The starting design was a 118-residue nanobody modelled against a glycoside hydrolase family 25 protein from Chitinophagaceae. All structures and binding outcomes described here were computed, not measured.

Target sequence: MDLLPGDLAPVLDVETYTGNDIDAFLNEIEVWLKLVEAHYGIKPVLYSNAAFYNQYLHDRFSDYPLWVAHYQNRDKPRVDREWQFWQHSETGRVNGIRGKVDFNVFNGDSASFEALRIPLKNR

Starting nanobody: QVQLVQSGGGLVQAGGSLRLSCAASVRFFELLVMGWYRQAPGKQRELVADIWPLGLTNYADSGKGRFTISRDNAKNTVYLQMNRLKPEDTAVYYCHARAMFRGAGNAWGQGTQVTVSS

Predicted complex (target, then binder):
Amino acid sequence: MDLLPGDLAPVLDVETYTGNDIDAFLNEIEVWLKLVEAHYGIKPVLYSNAAFYNQYLHDRFSDYPLWVAHYQNRDKPRVDREWQFWQHSETGRVNGIRGKVDFNVFNGDSASFEALRIPLKNR
Amino acid sequence: QVQLVQSGGGLVQAGGSLRLSCAASVRFFELLVMGWYRQAPGKQRELVADIWPLGLTNYADSGKGRFTISRDNAKNTVYLQMNRLKPEDTAVYYCHARAMFRGAGNAWGQGTQVTVSS
């Protein structure tokens, strides 16, 4: 995956784990996050659903920007932390697009959004 | 983007062994989850094994205890050692790679036939 300055930070998709060793899994996630940050110079965004995040990710990964999926009819996602993006629907429709689309909300202003872009560096 | 080139496979008697190899042309192989899938005629493609960057492995029940996945990051290569092969292991085996980025695509090798005769 080749990302350029000005692109949004890479987004790590962690929504499920079906194995027998959650600690080993979380160690894999942690190493991945650190390697990507070293490569791009910015923390990756962690994408998860609220249940999985609360159960497994919060204790180790609360310092990463969060993109949380939570589809219940609420004013905000059910997580006990600040979040940056909230996917509140996966059943949306947009005229001219075949199939379902996701609807998301960004929690911040223009400055906080720019802080999630890959910075200029060695060109 | 990622090109996966498989080798190994072929015809083997029941009880025998084969080693499949898959070389990836990619700069950051160490960030990928690599795996092997198989598909018998008329069946859905199914996971055989995968291996994560630190070496966390997952195995399907059908091959557990007989199959071993491994990776060599210096050679950008993943392997599947298949021992005590059975006729029901007959299938086309596919190398698979994915990054854990949201929106990242999957990459598949060309497939290699494994045929286990009784």

Residues are numbered sequentially along each chain, not by an antibody scheme. In CDR1, the binder's F28 lay against target H39, and its L31 against target W32 and L35. In CDR2, W52, L54, G55 and L56 gathered around the target's helical residue E28. In CDR3, M100 and F101 flanked target W32, while R102 reached the strand bearing target V11 and D13.

The first variant, F101L, had a neutral predicted binding outlook. Leucine kept the phenylalanine's contacts with target M1, P10 and W32 but no longer reached V36, suggesting that a smaller hydrophobic group sufficed.

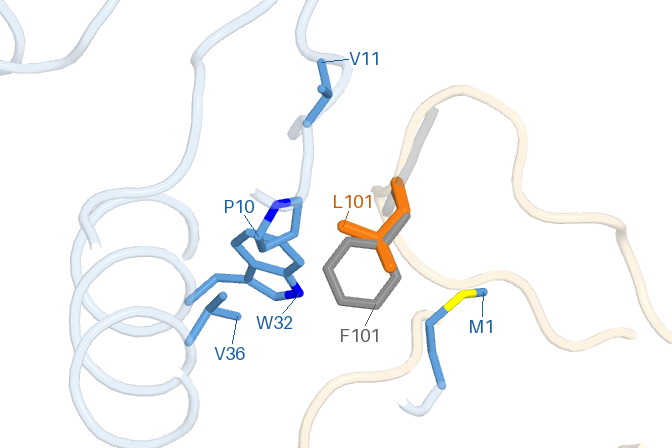
F101L near target M1, P10, W32 and V36, with the old side chain gray, the new one orange and target residues blue. Only one of the repeated predictions is pictured each time, with dashes for its possible hydrogen bonds; the text counts only contacts that most of the models share.

The computed effect of L31R on binding was unfavorable. Leucine had rested on target W32 and L35, a nonpolar surface probably ill suited to a charged group. The variant could not be placed reliably, so its own contacts were unknown.

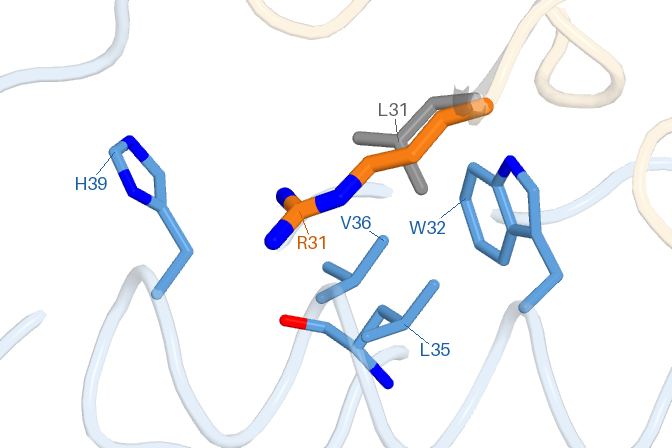
L31R laid onto the earlier design's pose, with target W32, L35, V36 and H39.

Under F28Y, predicted affinity held steady. The change added a hydroxyl to the ring that had met target H39, but the variant's pose was too uncertain to explain the tolerance.

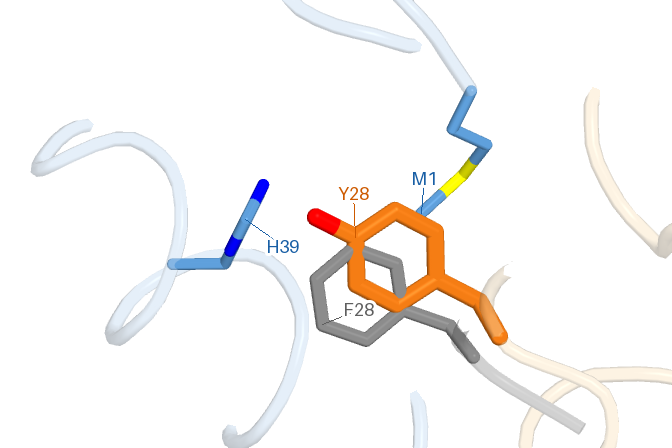
F28Y with target M1 and H39.

For W52K, modelled binding showed a loss relative to the best design so far, still the starting one. Tryptophan had covered target F25 and E28, and lysine gave no dependable pose. Any attraction to the glutamate apparently failed to replace the nonpolar packing.

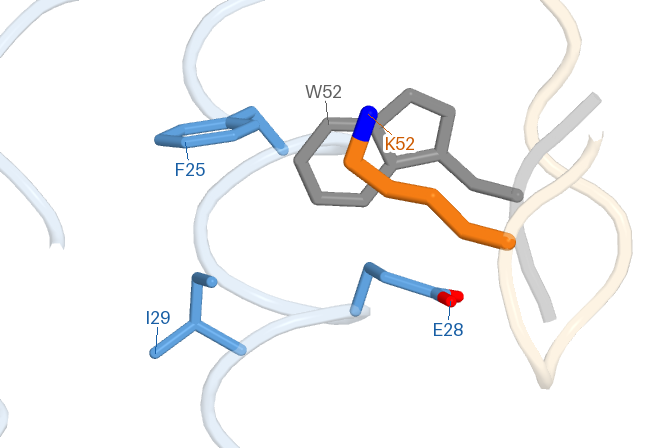
W52K with target F25, E28 and I29.

The predicted outlook for W52R was negative. This variant also lacked a reliable pose, but a second setback with a cation suggested that the surface around target F25 preferred a hydrophobic partner.

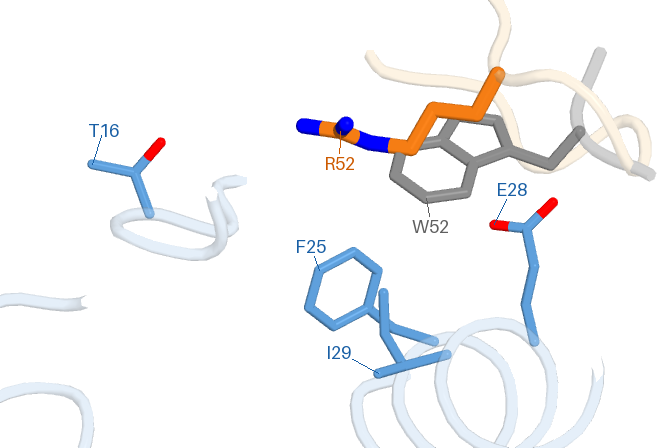
W52R with target T16, F25, E28 and I29.

L54N had an unfavorable effect on computed binding. Leucine had touched target N27, E28 and V31, with its backbone hydrogen-bonded to E28. The short, polar asparagine may have covered that patch poorly, though no trustworthy pose was available to show it.

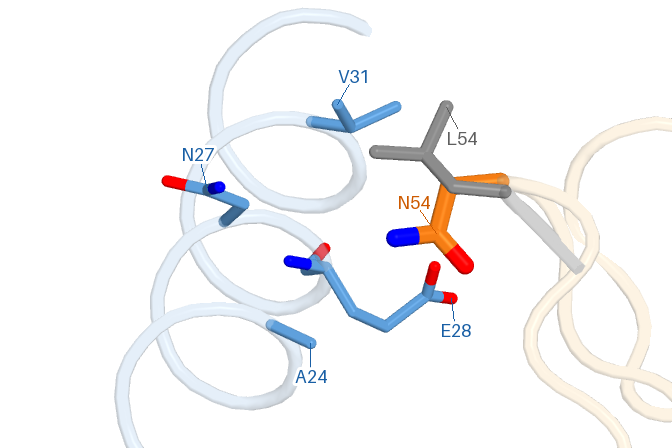
L54N with target A24, N27, E28 and V31.

With M100I, expected affinity stayed about level. Isoleucine still lay against target L12 and W32, but the backbone hydrogen bond to D13 disappeared. Binder R102 also gained packing on target D13 and lost its hydrogen bond to Q87. The retained hydrophobic contact may have mattered more than either bond.

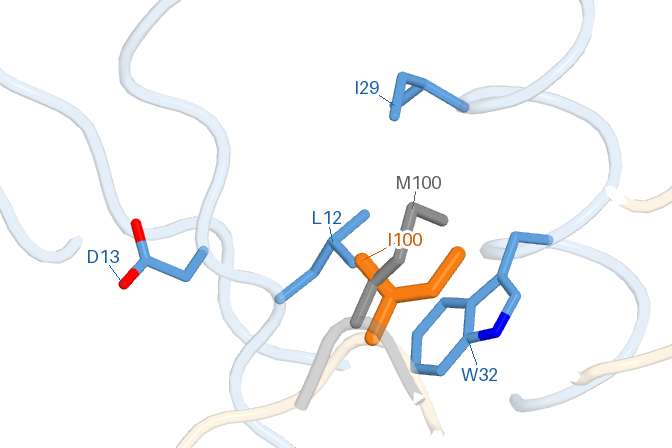
M100I with target L12, D13, I29 and W32.

P53I was on a par with the best design so far in predicted binding. Proline had only grazed target E28, whereas isoleucine made a backbone hydrogen bond to it and leaned on W32. Binder F101 meanwhile lost contact with target P10, perhaps offsetting those additions.

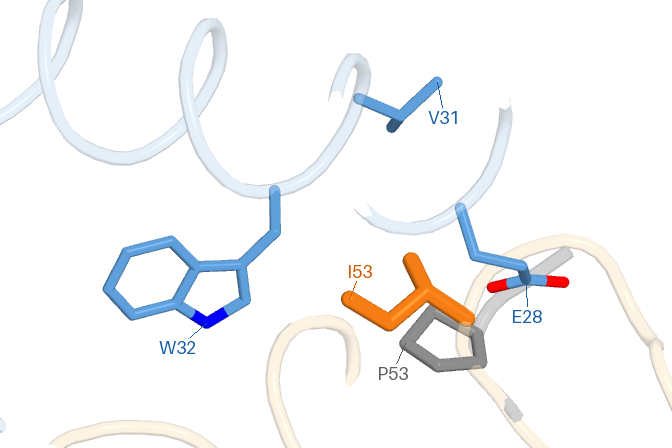
P53I with target E28, V31 and W32.

For F101G, the computed binding outlook was negative. Glycine removed the side chain that had contacted target M1, P10, W32 and V36, and the pose became uncertain. Since leucine had been tolerated, the position seemed to need hydrophobic bulk more than aromaticity.

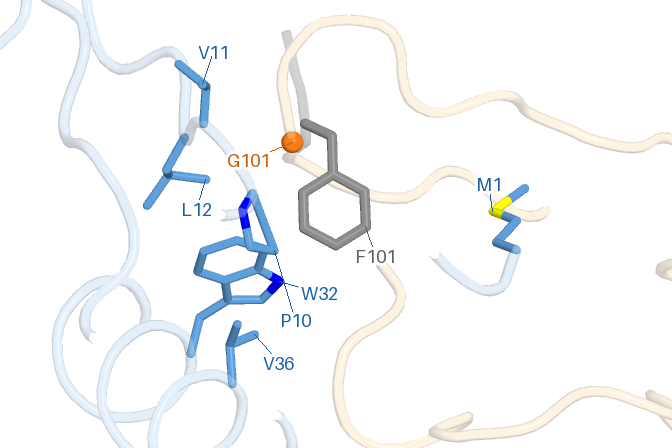
F101G with target M1, P10, W32 and V36.

The predicted effect of P53G was favorable, and the change was carried forward. Glycine replaced proline's glancing contact with a backbone hydrogen bond to target E28, while binder R102 gained packing on target D13 and lost its bond to Q87. Proline has no backbone NH to donate, so replacing it plausibly suited the glutamate. Yet isoleucine had also bonded to E28 without benefit, suggesting that glycine's small size or flexibility mattered too.

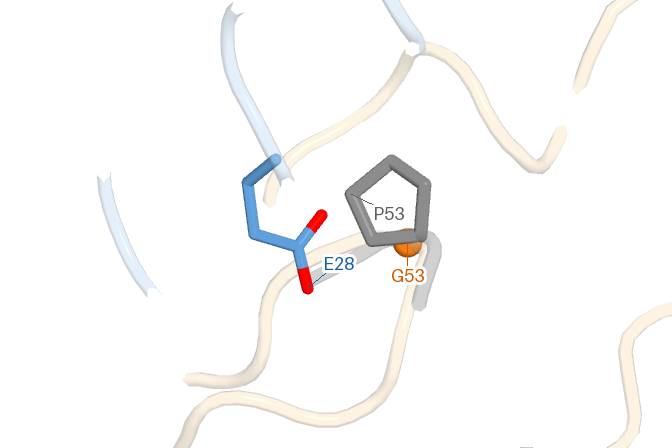
P53G with target E28.

Under F101W, made on this new background, modelled affinity held steady. The larger ring retained target M1, P10 and W32 and extended to L3, but the extra surface apparently added little.

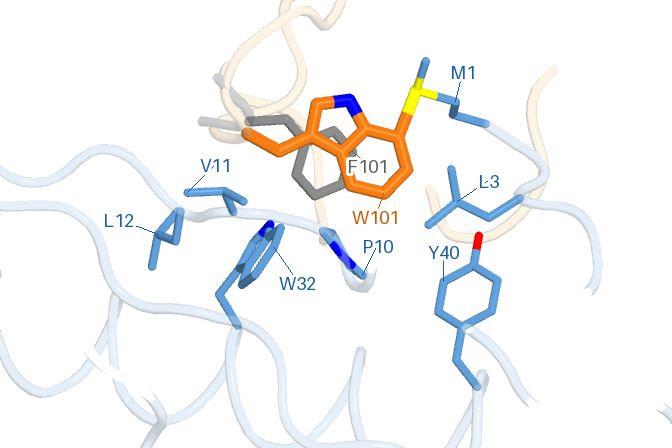
F101W with target M1, L3, P10 and W32.

L56Y fell behind the best design so far in predicted binding. Leucine had fitted against target A24, F25 and E28 while its backbone bonded to E28. The bulkier tyrosine may have disturbed this arrangement, although its placement could not be established.

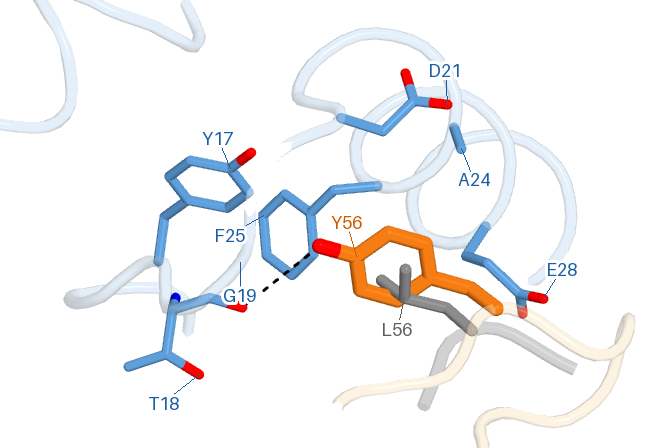
L56Y with target Y17, A24, F25 and E28.

R102L had a neutral computed outlook. It gave up arginine's salt bridge to target D13 and hydrogen bond to Y47, but kept the backbone bond to V11 and the packing on V11, D13 and Y47, and added contact with W67. The charge therefore seemed dispensable, perhaps because nonpolar contact compensated. Arginine stayed in the design.

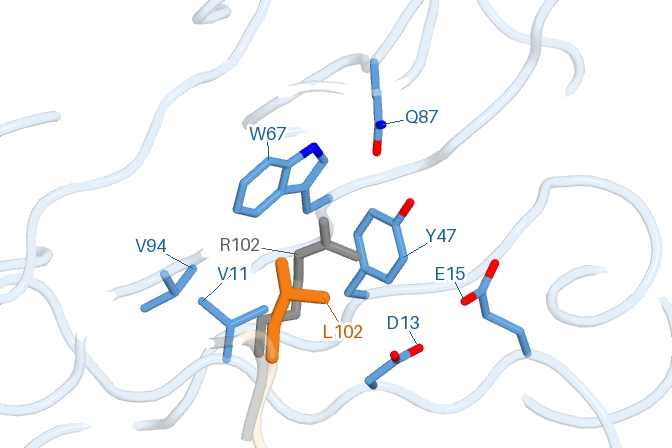
R102L with target V11, D13, Y47 and W67.

W52K, now tried alongside binder G53, had a strongly unfavorable effect on predicted binding. Tryptophan in this background contacted target I29 as well as F25 and E28, so there may have been more hydrophobic packing to lose. Lysine again yielded no reliable pose.

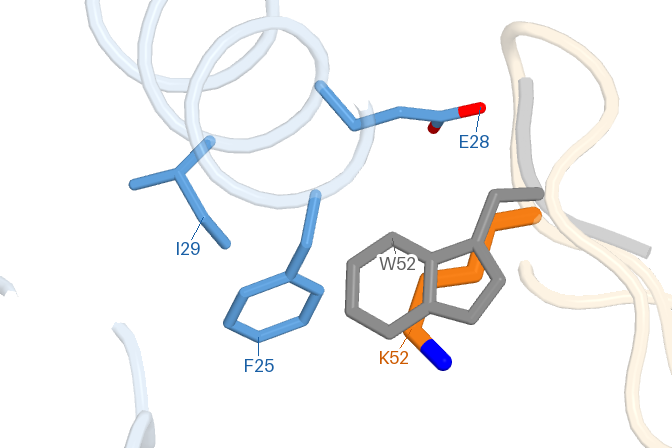
W52K with target F25, E28 and I29.

Under W52M, predicted affinity went up, and the change was kept. Methionine lay against target F25 and E28 but gave up I29, so the contacts alone did not explain the gain. Its flexible, uncharged chain may have fitted more easily than tryptophan while preserving the hydrophobic character that lysine and arginine lacked.

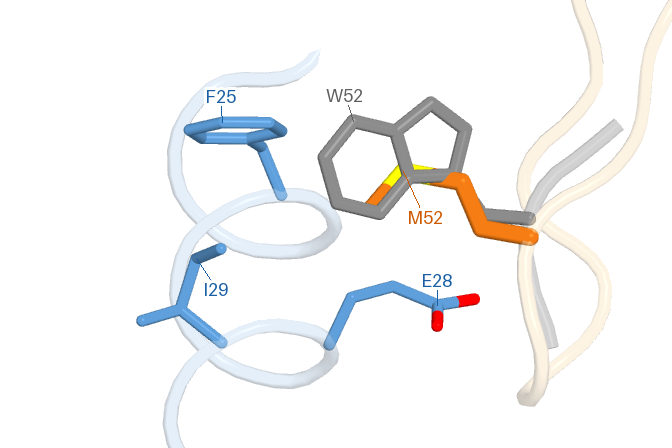
W52M with target F25, E28 and I29.

F101W, repeated with binder G53 and M52 in place, matched the best design so far in modelled binding. Either ring touched target M1 and W32, and binder L31 lost a backbone hydrogen bond to target W32 at no evident cost. Phenylalanine was retained.

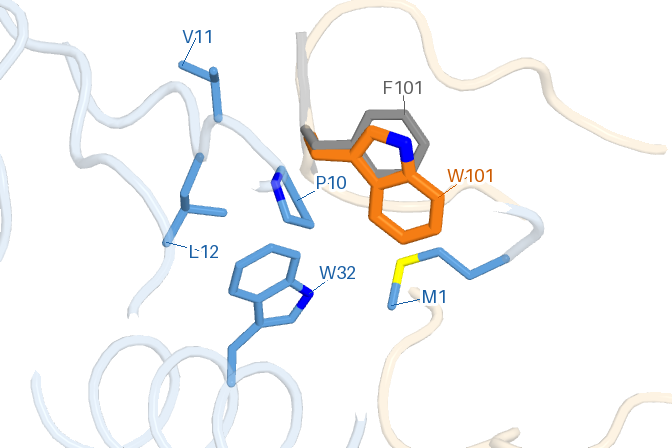
F101W with target M1, P10, V11, L12 and W32.

The predicted outlook for N106D was neutral. Neither residue at this CDR3 position made a persistent contact with the target, which probably left the added negative charge little to act on.

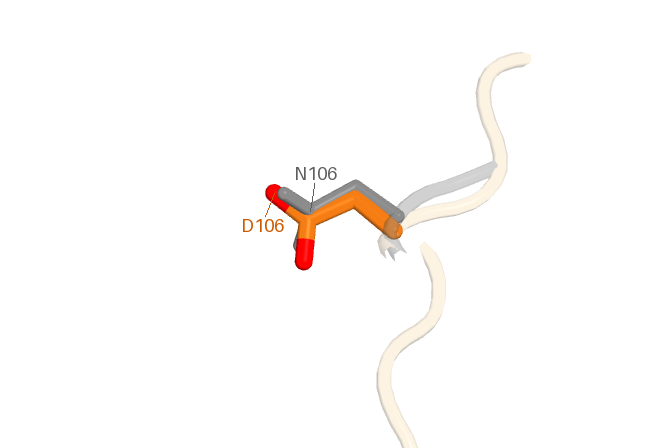
N106D, with no target residue close enough to be drawn.

L54Q had a favorable effect on computed binding and was adopted. Glutamine preserved leucine's backbone hydrogen bond to target E28 and its packing on E28 and V31, so no new contact accounted for the gain. Being a methylene longer than asparagine, it may have maintained the packing while leaving its amide exposed to water, although asparagine had been tried on a different background.

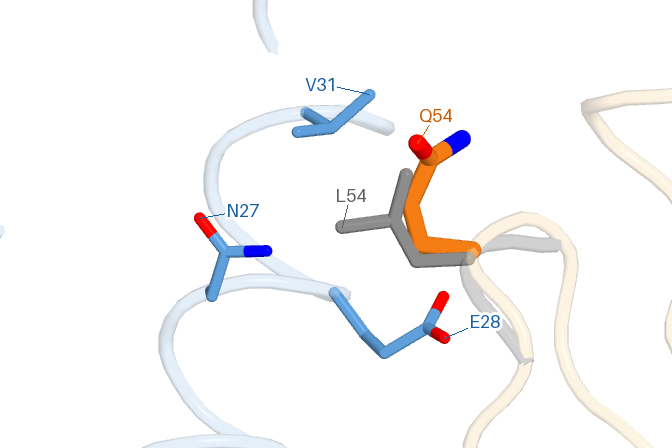
L54Q with target N27, E28 and V31.

The best design overall combined P53G, W52M and L54Q, all in CDR2. It was predicted to bind far better than the starting nanobody, with moderate confidence in the modelled interface.

Final sequence: QVQLVQSGGGLVQAGGSLRLSCAASVRFFELLVMGWYRQAPGKQRELVADIMGQGLTNYADSGKGRFTISRDNAKNTVYLQMNRLKPEDTAVYYCHARAMFRGAGNAWGQGTQVTVSS

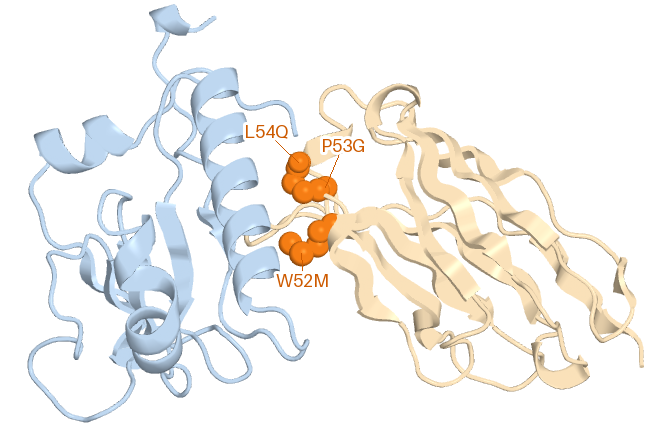
The final complex, with the target pale blue, the binder pale orange and the side chains that differ from the start as orange spheres.

The predictions favored a binder that met target E28 with backbone hydrogen bonds from positions 53 to 56 and covered the neighboring helix surface with compact or flexible side chains. That meant methionine at binder position 52 against target F25, glycine at 53, glutamine at 54 against target V31, and leucine at 56 against target A24 and F25.

Around target W32, they favored hydrophobic binder residues: leucine at 31, methionine or isoleucine at 100, and phenylalanine, leucine or tryptophan at 101. Binder position 102 paired its backbone with target V11 and accepted arginine or leucine, while position 28 tolerated phenylalanine or tyrosine. The binder changes that the predictions argued against were a positive charge at 31 or 52, asparagine at 54, tyrosine at 56 and removal of the side chain at 101.